Nanobody designs against an Enterococcus head-tail connector protein

Target, the head-tail connector protein from Enterococcus: MTIEELKNYLRIDTKSDDSLLEMLRLSAEAYILGAVDNQEQAKLDARFKLAVALLVGSWYESRSNESASTSEIPFGVQSIITQLRGV

Starting nanobody, numbered sequentially along the chain: QVQLVESGGGLVQAGGSLTLSCVASGRTSSIQTMGWFRQAPGKEREFVAAIYWEFGFTNYADSVKGRFTISRDDAKNTVYLQMNSLKPEETAVYYCAAADRVVTFPRPSSFDYWGQGTQVTVSS

Computed backbone of the complex, before any changes:
Amino acid sequence: MTIEELKNYLRIDTKSDDSLLEMLRLSAEAYILGAVDNQEQAKLDARFKLAVALLVGSWYESRSNESASTSEIPFGVQSIITQLRGV
Amino acid sequence: QVQLVESGGGLVQAGGSLTLSCVASGRTSSIQTMGWFRQAPGKEREFVAAIYWEFGFTNYADSVKGRFTISRDDAKNTVYLQMNSLKPEETAVYYCAAADRVVTFPRPSSFDYWGQGTQVTVSS
């Protein structure tokens, strides 16, 4: 997923956070792919983009609290990861 | 620029079922998330269910999992909430909501557009 796609899904209109968003995107992708059996097939699934957007959006909205962590994963993301394991 | 109209509310016996509908009109092409909230008298508006429009993926409040189903009809710009095994404590005004973004934590402040609400009354 490109940074521009991600910003469109999250309705982020500024460029000032692009470095942060890129780091969050890479972290979200790694988290999701580490939890699936077939990483290449998971990357092709449309639900992968949604899971990345949900994780990044969650961490981005919460950046004033603690750093993003696995304990702050949106409930819907775990359901998506479960589905991606079956690909 | 988006208008949401709910329908399907009414009176139902405990254990019964209802289907709510929400029709979206106006500039709907940018909607990414639609959902249902409910508000009982004297309580805050609480999340019920959401659907991620482009993906068809769904998310539910723990209290309704297994009993409620959110779905969509793309051709009609309509979202449905099928409510089964209704309980008296689920008596509330049910609101349709929509946002132009992927909503990560489904709280009222995350949604941009709201319907007027439809009353659901579950009698014991």

All structures and binding outcomes here are computed predictions, and none has been checked by experiment.

1. F55→Y and F57→H, both in CDR2, give a poorer predicted binder than the starting nanobody, our first template. Neither molecule settles into a reliable position on the target, so there are no contacts to explain the difference.

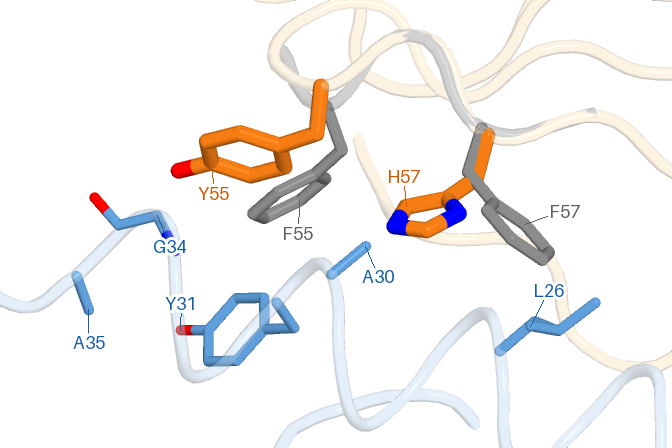
F55→Y and F57→H near target L26, Y31 and A35, with the old binder superposed on the new pose, old side chains gray, new ones orange and target residues blue. In every panel, a dashed line is a polar contact in that particular model; the text goes by what most predictions agree on, which may be fewer bonds.

2. With E54→F and F57→W in CDR2 and V103→W and T104→N in CDR3, predicted affinity falls. The added aromatic bulk leaves the binding mode as uncertain as before.

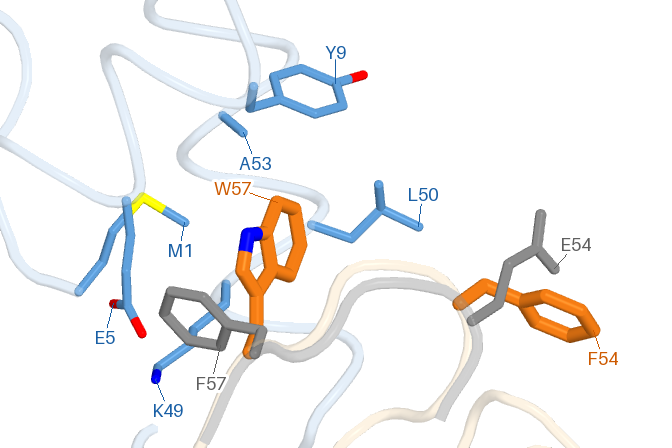
E54→F and F57→W near target Y9, K49 and L50, with the old binder superposed on the new pose.

3. Pairing N59→A in CDR2 with T104→R in CDR3 lowers predicted affinity. One side chain shrinks and the other becomes long and positive, but no dependable interface emerges.

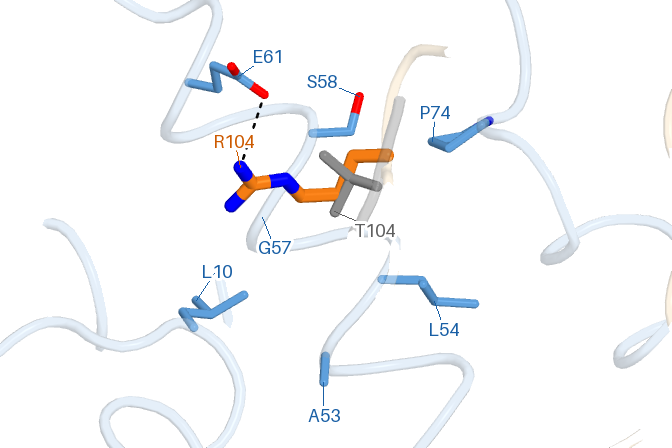
T104→R with target L54, G57, S58 and E61.

4. N59→Y and T104→H put rings at the same two positions, and the design is a poorer predicted binder. Its placement is again unresolved, and the starting sequence remains the template.

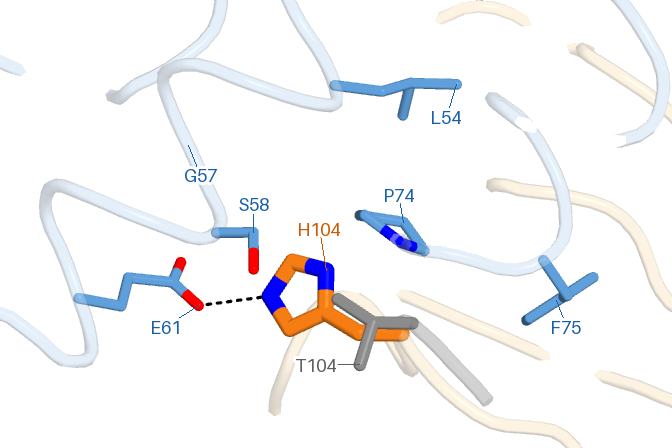
T104→H near target L54, E61 and P74, with the old binder superposed on the new pose.

5. F57→Y in CDR2 and R101→H in CDR3 make a better predicted binder, which becomes the template. A defined interface now appears. Y57 lies against the target's L50 and I80 and hydrogen-bonds to its S79 and G76 backbone, while H101 rests against and hydrogen-bonds to target R11. Tyrosine plausibly suits this mixed surface by adding a polar tip to a hydrophobic ring, though the two replacements share the credit.

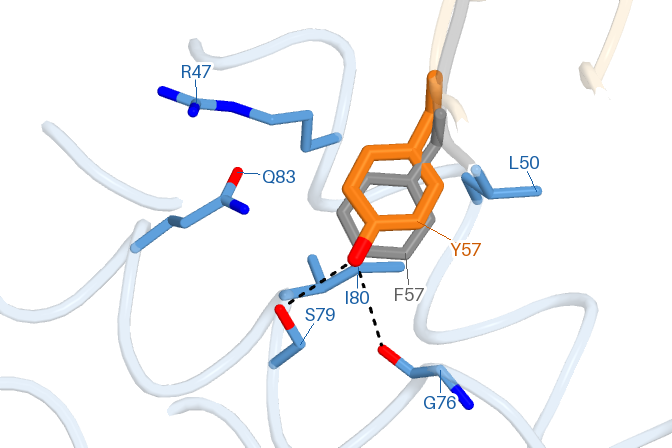
F57→Y with target L50, G76, S79 and I80.

6. D100→E, alone in CDR3, lowers predicted affinity. D100 only grazes target R11, yet lengthening it by a methylene leaves the complex without a reliable arrangement. So light a contact does not explain the loss.

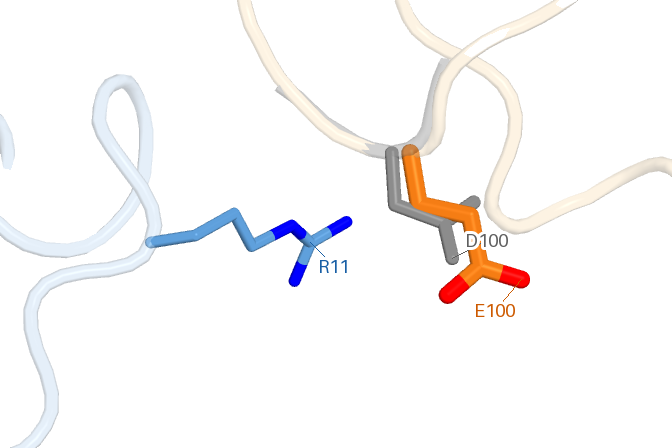
D100→E beside target R11.

7. Combining E54→N and Y57→F in CDR2 with R107→N and D112→H in CDR3 yields a poorer predicted binder. In the template, E54 hydrogen-bonds to target Y9, Y57 bonds to target S79 and G76, D112 forms a salt bridge with target R11, and R107 brushes target E61. Stripping Y57's hydroxyl and both carboxylates could explain why the docking becomes uncertain, but the effects cannot be separated.

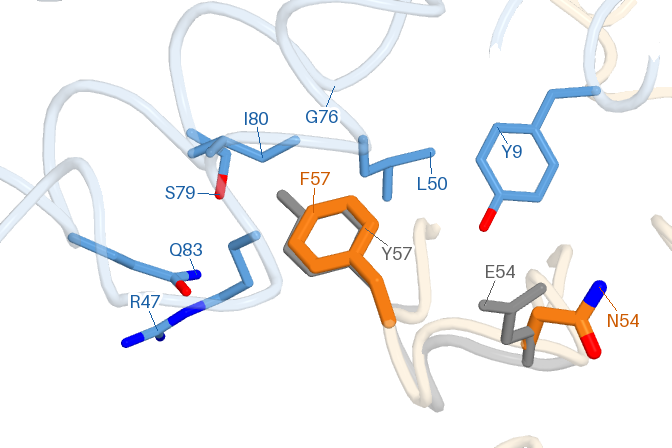
Y57→F and E54→N with target Y9, L50, S79 and I80.

8. With V102→L in CDR3, predicted affinity rises sharply, and this is the new template. Like valine, leucine makes a backbone-to-backbone hydrogen bond with target Y9 and packs against the target's Y9 and L50. It gives up contact with target L54, while the binder's Y57 gains a hydrogen bond to target Q83. The longer aliphatic side chain may seat the nanobody better, although the contact changes are modest for so large a gain.

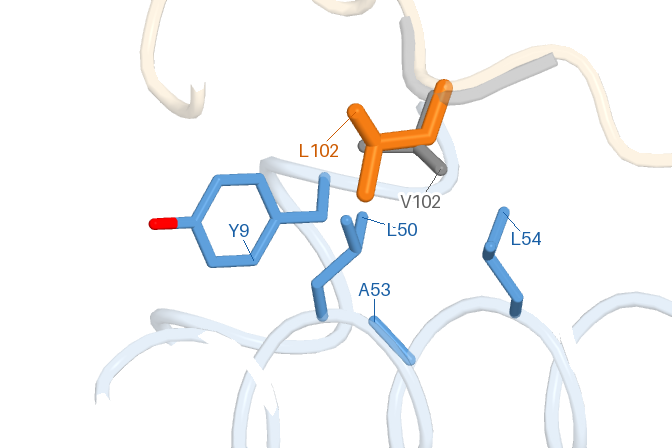
V102→L among target Y9, L50, A53 and L54.

9. F55→I in CDR2 with D112→N in CDR3 produces a much poorer predicted binder. The ring that lay against target Y9 and L50 is gone, as is the charge that paired with target R11. Either loss might be why the design no longer docks convincingly.

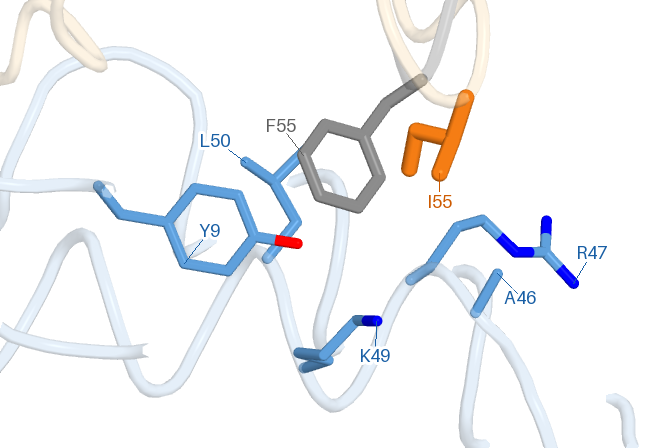
F55→I with target Y9, K49 and L50.

10. On its own, V103→W in CDR3 makes predicted affinity fall steeply. Valine only skims the target's L54 and F75, and with tryptophan the binding mode is unresolved. A light contact need not mean spare room, and the indole may simply be too big here.

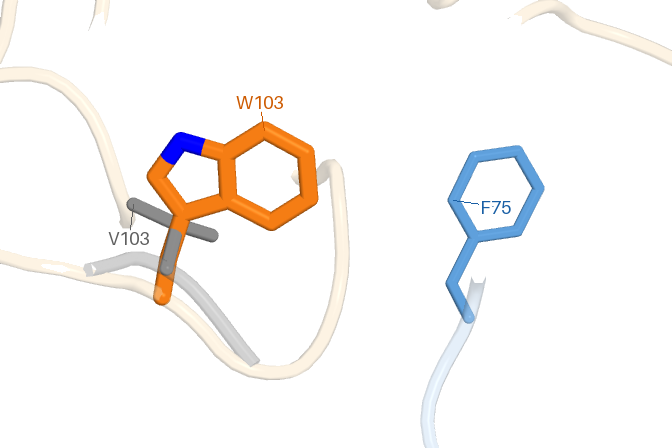
V103→W near target F75.

11. F55→P and Y57→L in CDR2, together with F105→Q and R107→K in CDR3, give a far poorer predicted binder. R107 hardly reaches target E72, but the aromatics are well engaged: F55 with target Y9 and L50, Y57 with target L50, I80, S79 and Q83, and F105 with target S58, E72 and P74. Removing these rings together probably takes away too much packing to define a complex.

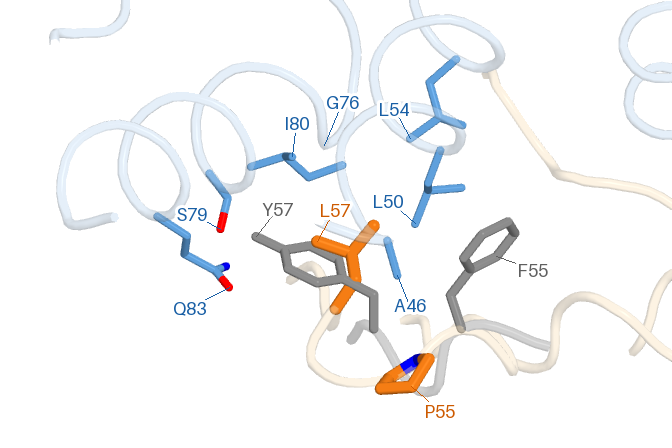
Y57→L and F55→P with target L50, S79, I80 and Q83.

12. L102→R in CDR3 brings a large drop in predicted affinity. Leucine sits against target Y9 and L50, and with arginine no trustworthy pose remains. Arginine could in principle make the same backbone hydrogen bond, so the likelier problem is a long, charged side chain on a hydrophobic patch.

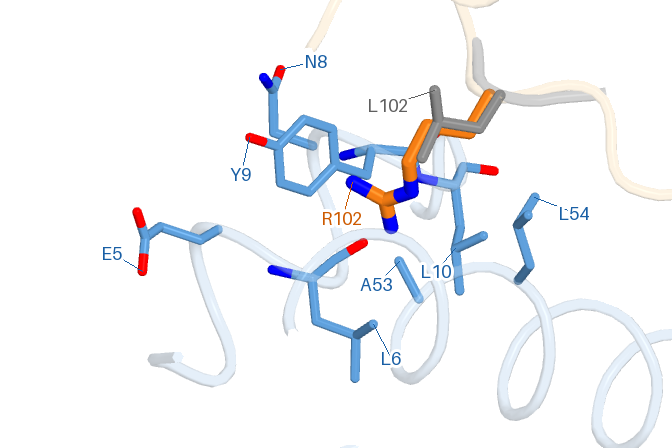
L102→R near target Y9, L10 and L54, with the variant superposed on the template's pose.

13. Predicted affinity rises with H101→R, F105→R, P106→F and D112→L, all in CDR3, and the design takes over as template. R101 keeps histidine's packing against target L10 and R11, and trades its hydrogen bond to R11 for a salt bridge with target E61. The packing of F105 and P106 around target P74 and F75 is lost: R105 just brushes target E61, and F106 makes no lasting contact. Nor does L112, but the binder's D100 takes over the salt bridge to target R11, and Y57 adds packing against target R47. The new charge pairing may outweigh the losses, though no replacement is tested alone.

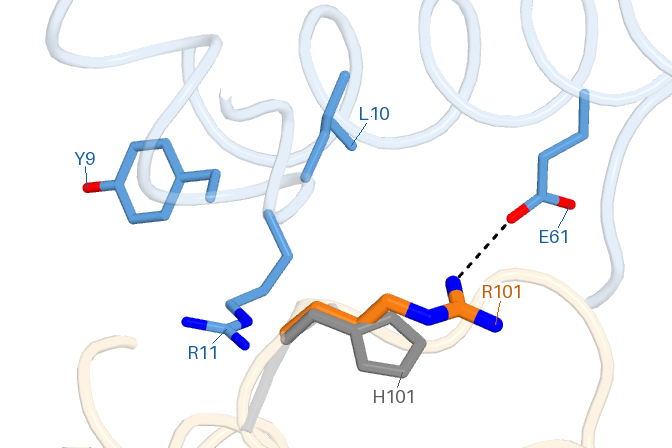
H101→R with target L10, R11 and E61.

14. A design carrying E54→L and Y57→Q in CDR2 and R101→K and T104→L in CDR3 is a much poorer predicted binder. The leucines cannot reproduce the side-chain hydrogen bonding available to E54 and T104, which bond to target Y9 and E61 respectively. Glutamine lacks Y57's ring, and lysine keeps R101's charge but not its shape. Any of these could contribute to the loss of a defined interface.

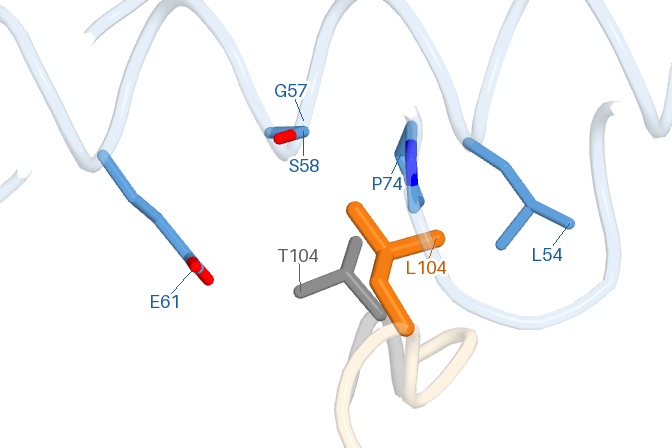
T104→L near target L54, G57 and E61, with the variant superposed on the template's pose.

15. Predicted affinity falls heavily with Y57→W in CDR2 and V103→W in CDR3. Y57's ring and hydroxyl engage the target's R47, L50, S79, I80 and Q83, whereas V103 only grazes target L54, and the new design cannot be placed reliably. Since V103→W was damaging alone in design 10, this says little about tryptophan at 57.

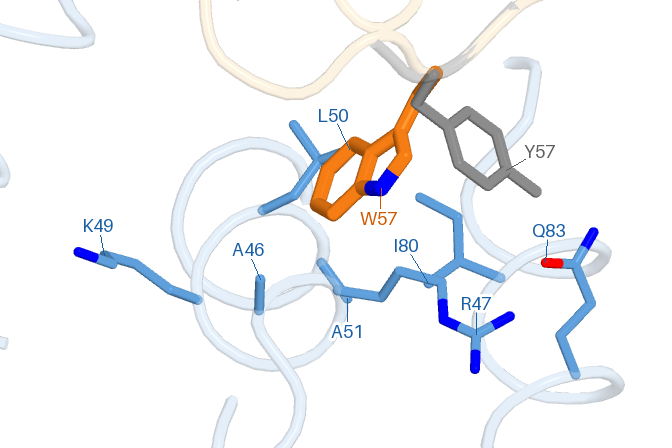
Y57→W near target R47, L50, I80 and Q83, with the variant superposed on the template's pose.

16. F55→Y in CDR2 plus L102→H in CDR3 makes a far poorer predicted binder. Both template residues pack against target Y9 and L50, and both replacements bring polar atoms to that patch. This may be why the docking becomes uncertain.

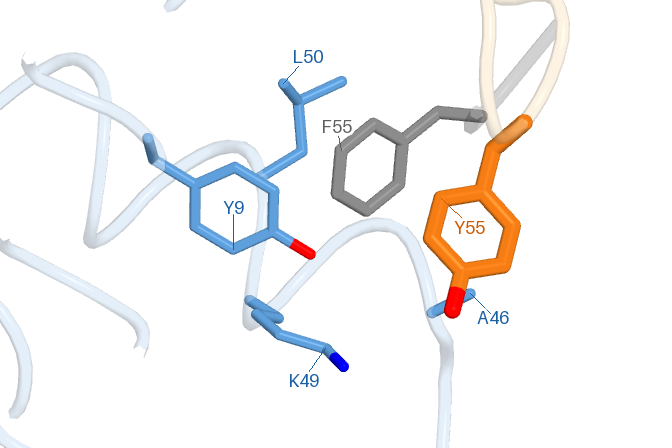
F55→Y near target Y9, K49 and L50, with the variant superposed on the template's pose.

17. With Q32→Y in CDR1, E54→F in CDR2, and V103→P and R105→N in CDR3, predicted affinity drops a long way. Q32 and E54 both lie against target Y9, with Q32 hydrogen-bonding to the target's N8 backbone and E54 to Y9 itself. V103 and R105 make only glancing contacts. Large rings may disrupt those bonds, and proline may reshape CDR3, but there is no reliable model to tell us which.

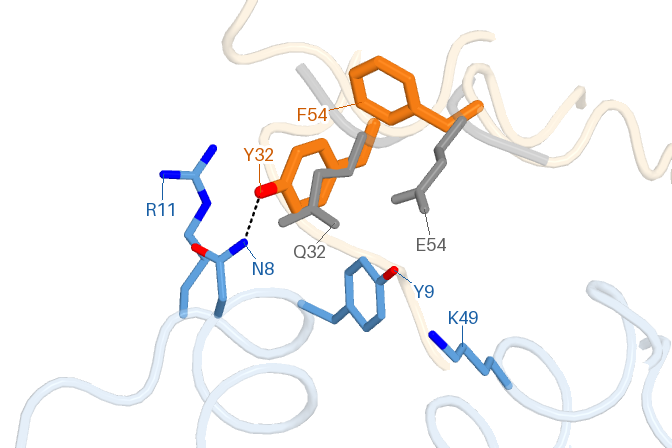
Q32→Y and E54→F with target N8, Y9 and R11.

18. D100→E and V103→A in CDR3 give a better predicted binder, which we carry forward as the template. E100 retains the packing and salt bridge with target R11, and A103, like valine, only skims target L54, so the contacts do not explain the gain. D100→E was unfavorable in design 6, which suggests either that its effect depends on the surrounding loop or that alanine supplies the benefit.

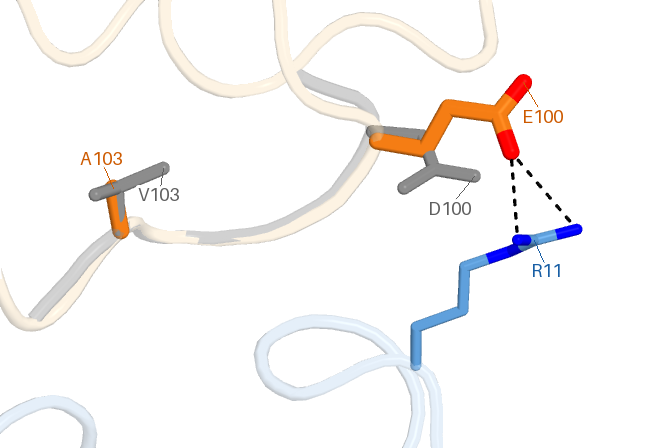
D100→E and V103→A, with target R11.

19. F55→Y, alone in CDR2, gives a much poorer predicted binder. Phenylalanine packs against the target's Y9, K49 and L50, and adding just a hydroxyl leaves the binding mode unresolved. The site probably lacks either room or a hydrogen-bonding partner for it.

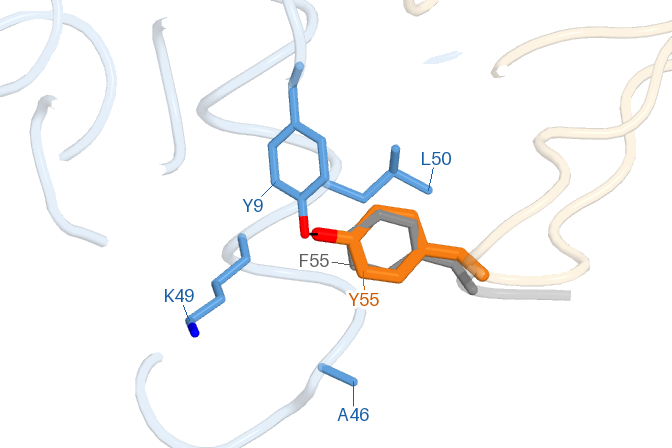
F55→Y with target Y9, A46, K49 and L50.

Design 18 is the best overall, a far better predicted binder than the start, with a confidently modelled interface. It carries F57→Y, D100→E, V102→L, V103→A, F105→R, P106→F and D112→L.

Its sequence is: QVQLVESGGGLVQAGGSLTLSCVASGRTSSIQTMGWFRQAPGKEREFVAAIYWEFGYTNYADSVKGRFTISRDDAKNTVYLQMNSLKPEETAVYYCAAAERLATRFRPSSFLYWGQGTQVTVSS

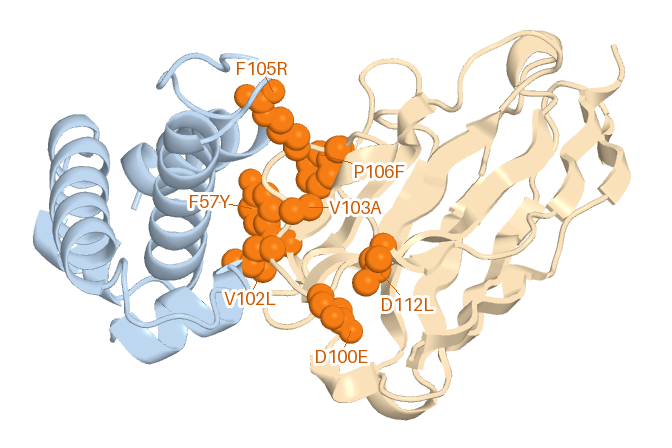
The final complex, with the target pale blue, the binder pale orange and side chains that differ from the start as orange spheres.

The predictions favor a binder that covers the target's helical Y9 and L50 with closely fitting nonpolar side chains. Leucine at binder position 102, whose backbone also bonds to target Y9, and phenylalanine at 55 have the clearest support from single replacements. The binder's Y52, never varied, extends this packing to target L54. At binder position 57 the favored residue is tyrosine, with its ring on target L50 and I80 and hydrogen bonds to target S79 and Q83.

Around that core, the models favor matched polar partners, though the evidence comes mostly from combined replacements. An acidic residue at binder position 100 pairs with target R11, which also has the binder's like-charged R27 close by. The binder's R101 and T104 engage target E61, and its Q32 and E54 hydrogen-bond to the target's N8 backbone and Y9, respectively.

The predictions argue for keeping binder position 103 small, and against tryptophan there, arginine at 102 or a hydroxyl on the ring at 55. They also disfavor combinations that strip out the CDR2 rings or the polar contacts around them.